# Binder design against an ABM domain-containing protein

This site on an ABM domain-containing protein poses a problem of mixed chemistry. Prolines and aliphatic side chains offer nonpolar surface, but they lie among arginines and glutamates that are costly to remove from water. A binder must accommodate both. All structures and binding effects described here are computed predictions, and none is an experimental observation.

Target sequence: MESGRILTEVGAVVPADRRAALESAYRRLVDGPLPDGLLHTRLLRAEGGHWRIQTLWRDRAALDAMRAQPEPPAAPRLFREAGAEPTLTVLEVVAER

Starting minibinder, 85 residues: SAEEYRRAYRRVKESGLYPEARKYARRFLEDPGAVRELARRAREGERALDIFLIALDWVLWLPKDPEEARRILREARRVWEELQR

The predicted pose of the binder on its target:
Amino acid sequence: MESGRILTEVGAVVPADRRAALESAYRRLVDGPLPDGLLHTRLLRAEGGHWRIQTLWRDRAALDAMRAQPEPPAAPRLFREAGAEPTLTVLEVVAER
Amino acid sequence: SAEEYRRAYRRVKESGLYPEARKYARRFLEDPGAVRELARRAREGERALDIFLIALDWVLWLPKDPEEARRILREARRVWEELQR
Repeated sequence: MESGRILTEVGAVVPADRRAALESAYRRLVDGPLPDGLLHTRLLRAEGGHWRIQTLWRDRAALDAMRAQPEPPAAPRLFREAGAEPTLTVLEVVAER
Repeated sequence: SAEEYRRAYRRVKESGLYPEARKYARRFLEDPGAVRELARRAREGERALDIFLIALDWVLWLPKDPEEARRILREARRVWEELQR
């Protein structure tokens, strides 16, 4: 059973002329060091200029350890640097395949 | 603006002010009046503005309930816009 995994989803509406910069910044971010307990991350695009950065955390303790760091998490920063205002959703993974 | 945010991020990182920004974010959660207090100072001073902008990033992550974060961020936007008039 994979109970305890946490998915964080940071989302924003990103102006069309900032898409390439956002993608490049995301690629640079994930090419570098990542927080302990981060299992995977994705950059997703939907219609209407909506974007999401999804991050799967091993458990709540891994997420809490990231929250305890002095530097704020990077995903909201990427959106703010693209001129967008981020939102956060925190989800518990109840089932997956 | 994006440019203001990038400069704020850089200055806060270089000056070691992340703990101060985080402390303000906790205050926002505990005392809603703290948002207006720091926003007023941010209007008049660059260091306070930098701290205000970075504290809002922490507000996204600190509450257990993301709706509490959204409410505080909406309040911060409202107060900031009010102070710009």

The binder meets the site with helices 1, 2, 4 and 5. Each trial applies swaps chosen by a script to the parent sequence, the best design so far, and is judged against it. Swaps always name binder residues.

## Trial 1: Y18L/D57Y

Y18L/D57Y is expected to hurt considerably. In the parent sequence, Y18 on helix 2 rests against the target's P70–P72 loop, while D57 on helix 4 touches target P72 and forms a salt bridge with target R80. The swaps remove a ring from the first position and a charge from the second. Either could matter, but the variant has no reliable modelled placement.

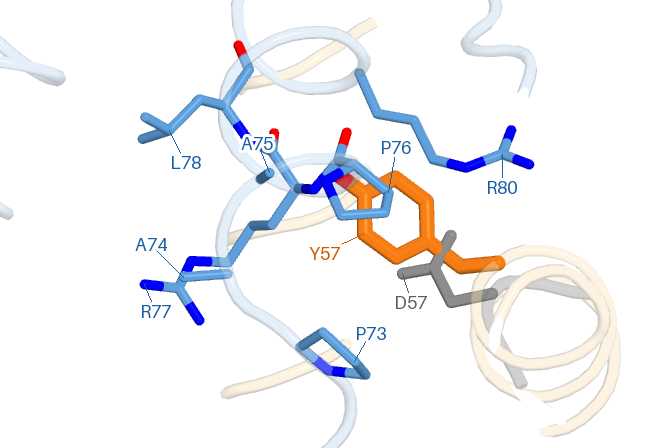
D57Y laid onto the parent's pose near target P76, R77 and R80, with the old side chain gray, the new one orange and target residues blue. These views use one predicted model apiece and draw its polar contacts as dashes; the text follows the consensus of the predictions, so the two can differ.

## Trial 2: Y9W/W61D/R77K

Y9W/W61D/R77K gives a large predicted loss. Binder Y9 originally hydrogen-bonds to target E71, binder R77 pairs with target E85, and binder W61 covers a largely nonpolar target patch of T8, V10, M66, P73, P76 and L88. Burying a carboxylate there is a plausible cause, although the combined swaps and uncertain pose prevent attribution.

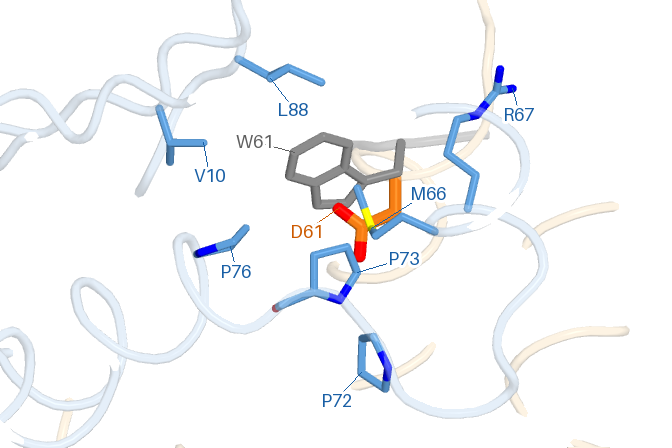
W61D superimposed on the parent's pose, among target V10, M66, P73, P76 and L88.

## Trial 3: Y18Q/R22I

Y18Q/R22I ranks far worse. Binder R22, on helix 2, normally hydrogen-bonds to the backbone of target R67 and leans on target A68. Isoleucine cannot donate that side-chain bond, and glutamine lacks the ring that meets the target's prolines. Helix 2 may therefore lose its hold, though no dependable complex emerges to confirm this.

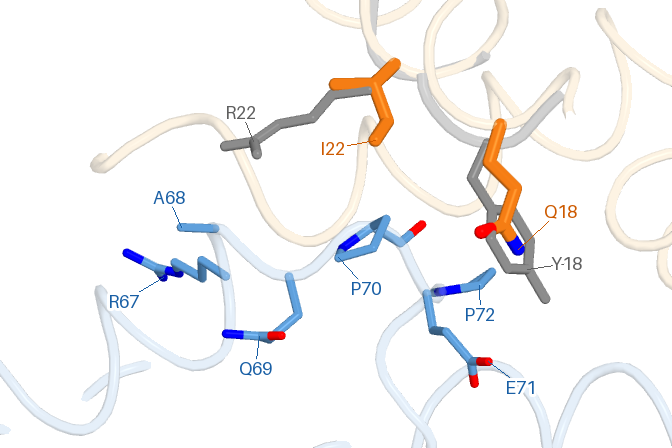
Y18Q/R22I beside target residues R67 through P72.

## Trial 4: Y9W/D57F/R70E

Y9W/D57F/R70E is predicted to be strongly deleterious. The swaps remove the hydroxyl directed at target E71, the acid paired with target R80, and a helix 5 arginine bonded to the backbone of target L88. With the new arrangement unresolved, lost polar pairing is only an inferred explanation.

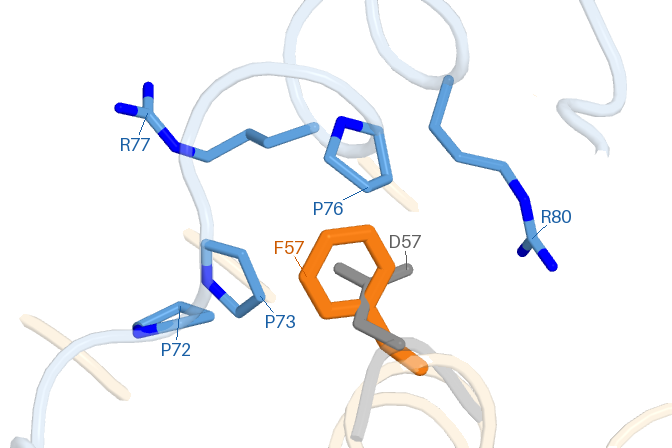
D57F with target P72, P76, R77 and R80.

## Trial 5: Y5T

Y5T is expected to make a weaker binder. Y5, on binder helix 1, lies against target R77, R80 and E81. The variant cannot be placed with confidence, but threonine is probably too short to cover those long side chains, and it also suits helices less well.

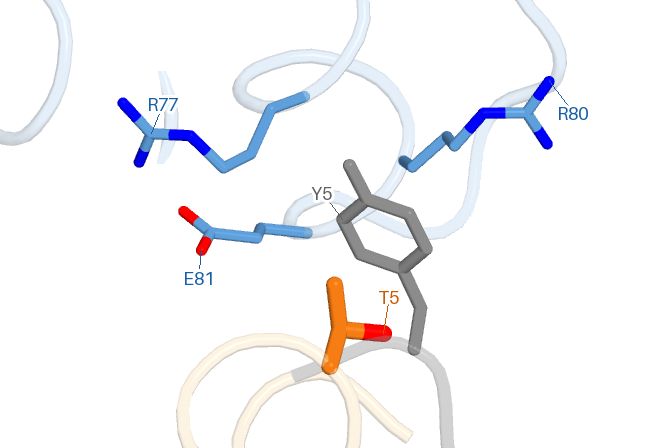
Y5T near target R77, R80 and E81.

## Trial 6: Y18L/R22K/D57K

A large predicted loss follows Y18L/R22K/D57K. Helix 2 gives up its ring against the target loop and its guanidinium at the target R67 backbone. Lysine at binder position 57 could also turn attraction to target R80 into repulsion, although the pose is too uncertain to tell.

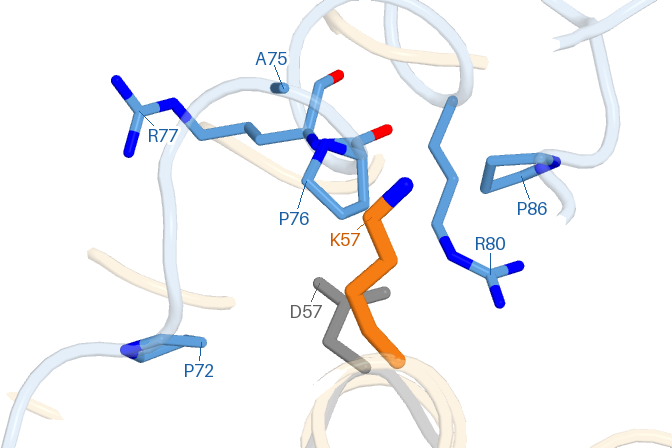
D57K overlaid on the parent's pose, with target P72, R77 and R80.

## Trial 7: Y18L/L60F/R77P

Y18L/L60F/R77P also ranks far worse. Besides removing the ring at position 18, it enlarges binder L60, which sits against target P76, P86 and T87. Proline at binder position 77 cannot pair with target E85 and may distort helix 5. No trustworthy structure distinguishes these effects.

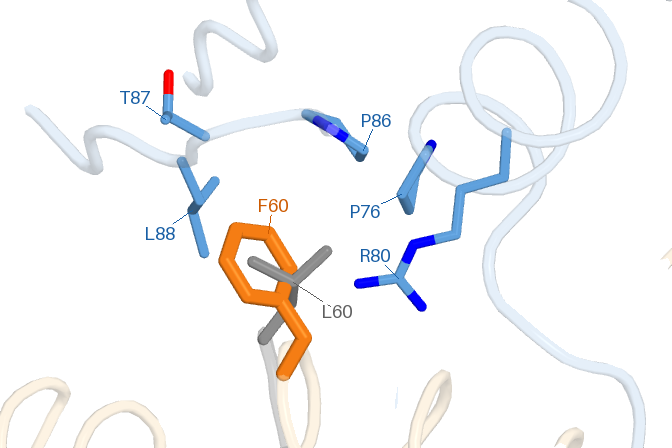
L60F beside target P76, P86, T87 and L88.

## Trial 8: D57N/R70T

D57N/R70T is expected to hurt. Asparagine keeps aspartate's shape but cannot form a salt bridge with target R80, and threonine probably cannot reach the backbone of target L88. Both explanations rest on the parent's contacts, since the variant's position is unclear.

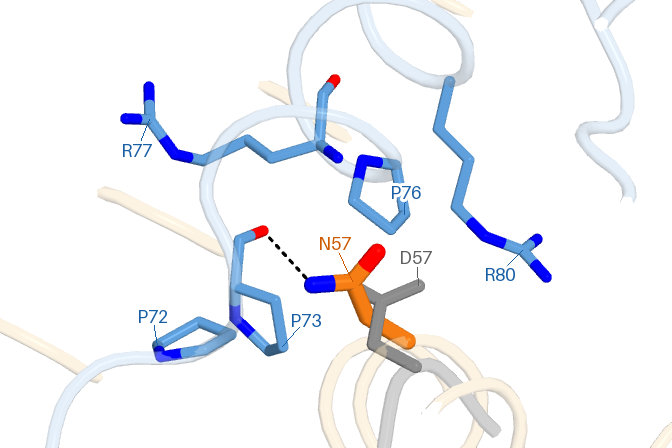
D57N near target P72, P76 and R80.

## Trial 9: K13L/R22V

K13L/R22V is predicted to be markedly deleterious. Binder K13 only grazes target E71, whereas binder R22 bonds to the target backbone. The valine swap thus seems the likelier cause, but it is not isolated and the variant finds no convincing pose. The starting design remains the parent sequence.

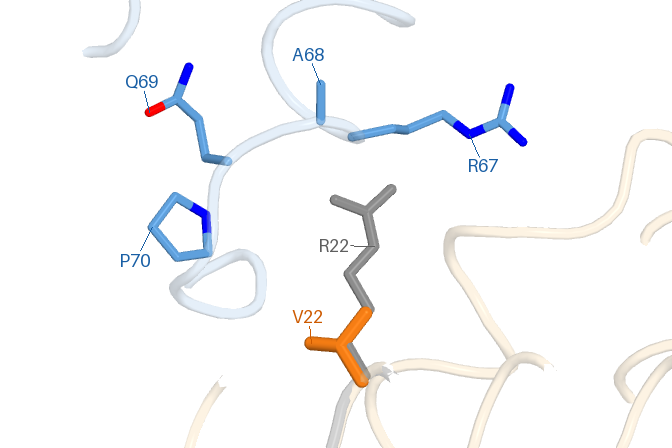
R22V laid onto the parent's pose, alongside target R67, A68, Q69 and P70.

## Trial 10: Y18F/W58H/A69G

Y18F/W58H/A69G yields a predicted gain and becomes the parent sequence. Binder F18 retains contact with target P70–P72, suggesting that the hydroxyl is dispensable. On helix 4, W58 spreads across target R67 and Q69–P73; the smaller H58 touches target P72 and hydrogen-bonds to the backbone of target P70. Binder position 69 makes no persistent contact before or after.

Elsewhere, binder Y9 and P19 gain packing against target E71 and P70 respectively, and binder L53 gains a backbone hydrogen bond with target R80. The smaller rings may allow closer seating, but no single swap can take the credit.

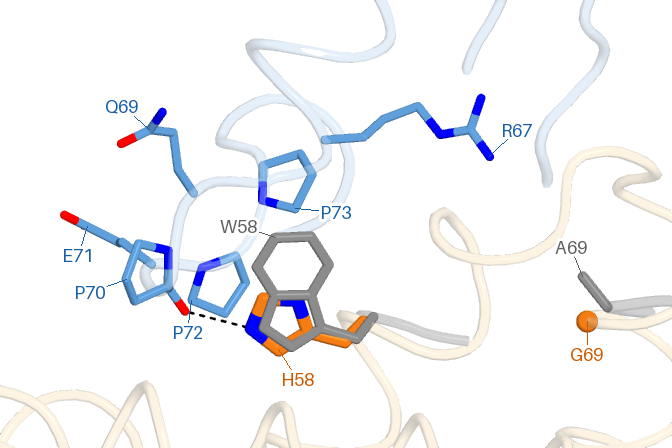
W58H/A69G with target R67 and Q69 through P73.

## Trial 11: R6K

R6K is expected to help and is carried forward. On binder helix 1, R6 hydrogen-bonds to the backbone of target E81 but lies near the positive charge of target R18. Lysine keeps the packing against target E81 while losing both the bond and that close approach. Relief of repulsion plausibly outweighs the lost bond.

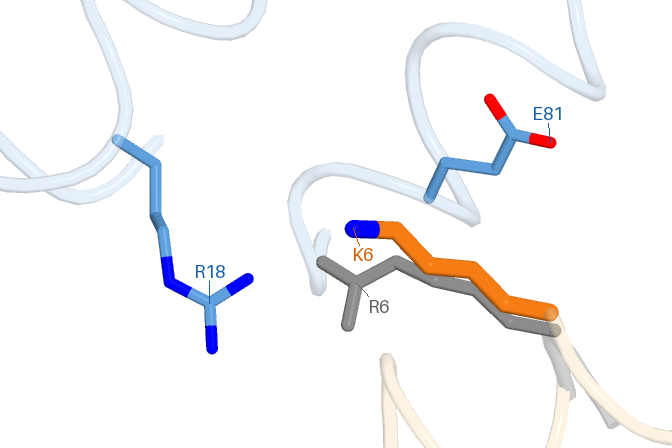
R6K with target R18 and E81.

## Trial 12: Y9F/D57N

Y9F/D57N ranks worse and is discarded. Binder F9 preserves the tyrosine's packing but loses its hydrogen bonds to target E71 and R77. Binder N57 replaces the salt bridge to target R80 with a hydrogen bond. Binder L53 also loses its bond to target R80, and binder R77 its pairing with target E85, suggesting a general loosening of the polar network.

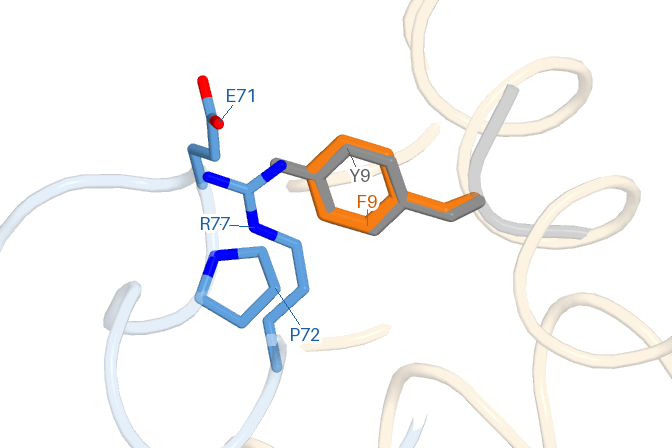
Y9F beside target E71, P72 and R77.

## Trial 13: D57L/L60F

D57L/L60F brings a predicted loss, so the parent sequence stands. Binder L57 adds contact with target P76 and R77, binder F60 reaches target V10, and binder A2 meets target E81. However, the salt bridge to target R80 disappears, along with some packing by binder Y5 and the bond from binder Y9 to target R77. The added nonpolar contact apparently fails to compensate.

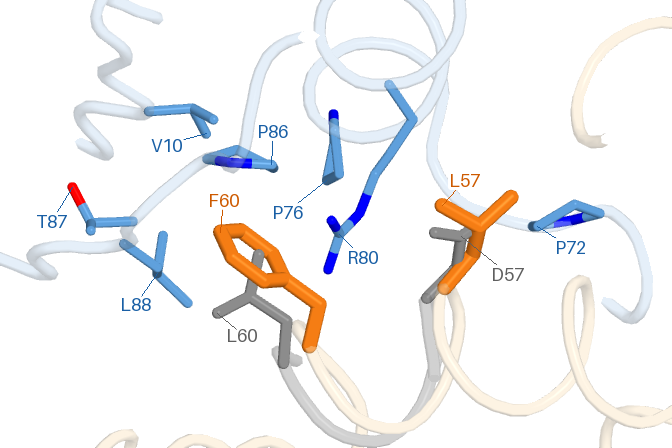
D57L/L60F among target V10, P72, P76, R80 and L88.

## Trial 14: W61F

W61F is predicted to be about neutral and is not retained. Phenylalanine touches the same target residues as tryptophan, including V10, L63, M66 and L88, and the backbone hydrogen bond with target R67 persists. In this background, a smaller aromatic ring appears sufficient.

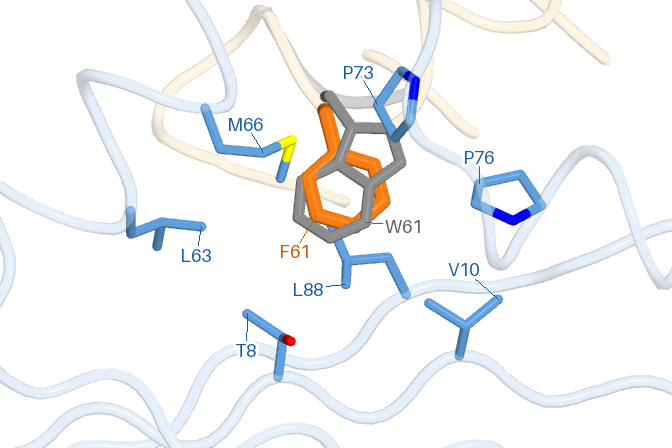
W61F among target T8, V10, L63, M66, P73, P76 and L88.

## Trial 15: Y9W/L56E

Y9W/L56E is predicted to be beneficial, and both swaps enter the parent sequence. Binder L56 on helix 4 scarcely reaches target R80, whereas E56 lies against it and forms a salt bridge. Binder W9 still contacts target E71 and R77, but without the tyrosine's hydrogen bonds or its contact with target P72. Binder L60 loses target T87, and binder R77 approaches the like-charged target R80. The added acid may outweigh these costs, although its effect is not isolated.

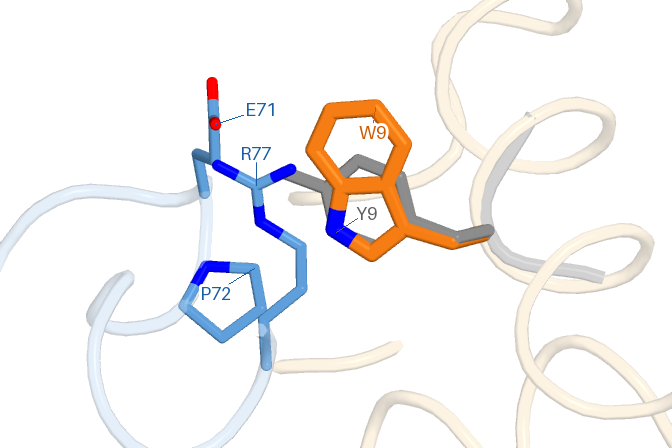
Y9W beside target E71, P72 and R77.

## Trial 16: K6R/W61F/P63G

K6R/W61F/P63G is expected to make a much weaker binder and is dropped. Binder R6 regains its bond to target E81 but again approaches target R18. Binder F61 now misses target T8 and L63, and binder E56 loses packing against target R80, though binder L60 recovers target T87. Binder loop position 63 only brushes target R67 with either residue, so any cost of glycine might come from flexibility. Several penalties may be combining.

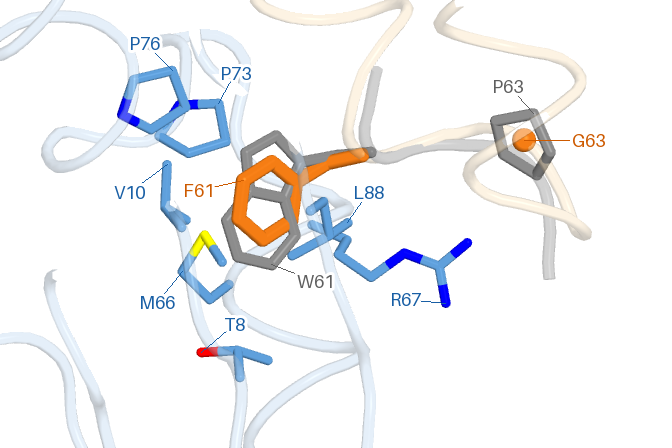
W61F/P63G with target T8, V10, M66, R67 and L88.

## The resulting design

The best design is that of trial 15. It carries R6K/Y9W/Y18F/L56E/W58H/A69G, ranks far better than the start and has a confidently predicted interface.

Final sequence: SAEEYKRAWRRVKESGLFPEARKYARRFLEDPGAVRELARRAREGERALDIFLIAEDHVLWLPKDPEEGRRILREARRVWEELQR

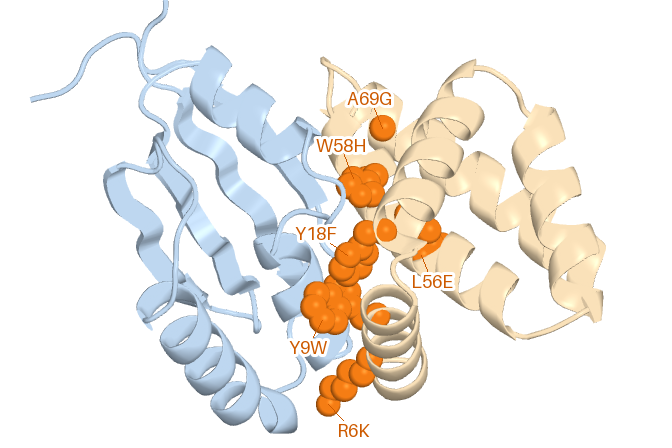
The whole final complex, with the target pale blue, the binder pale orange and side chains that differ from the start as orange spheres.

## What the target asks of a binder

The predictions favor a nonpolar centre bordered by matched charges. An aromatic residue at binder position 61, most safely tryptophan, covers the patch around target V10, M66 and L88, supported by binder L60. The target's P70–P72 loop is well served by binder F18 and H58. Target R80 is best met by acids at binder positions 56 and 57; every variant replacing D57 ranks worse, though always alongside other swaps.

On the binder's periphery, the predictions favor aromatic residues at 5 and 9, lysine over arginine at 6, and keeping R22 for the target backbone and R77 for target E85. They argue against shrinking binder Y5 and, less directly, against an acid at 61, a nonaromatic residue at 18, or trading the salt bridge at 57 for extra hydrophobic contact.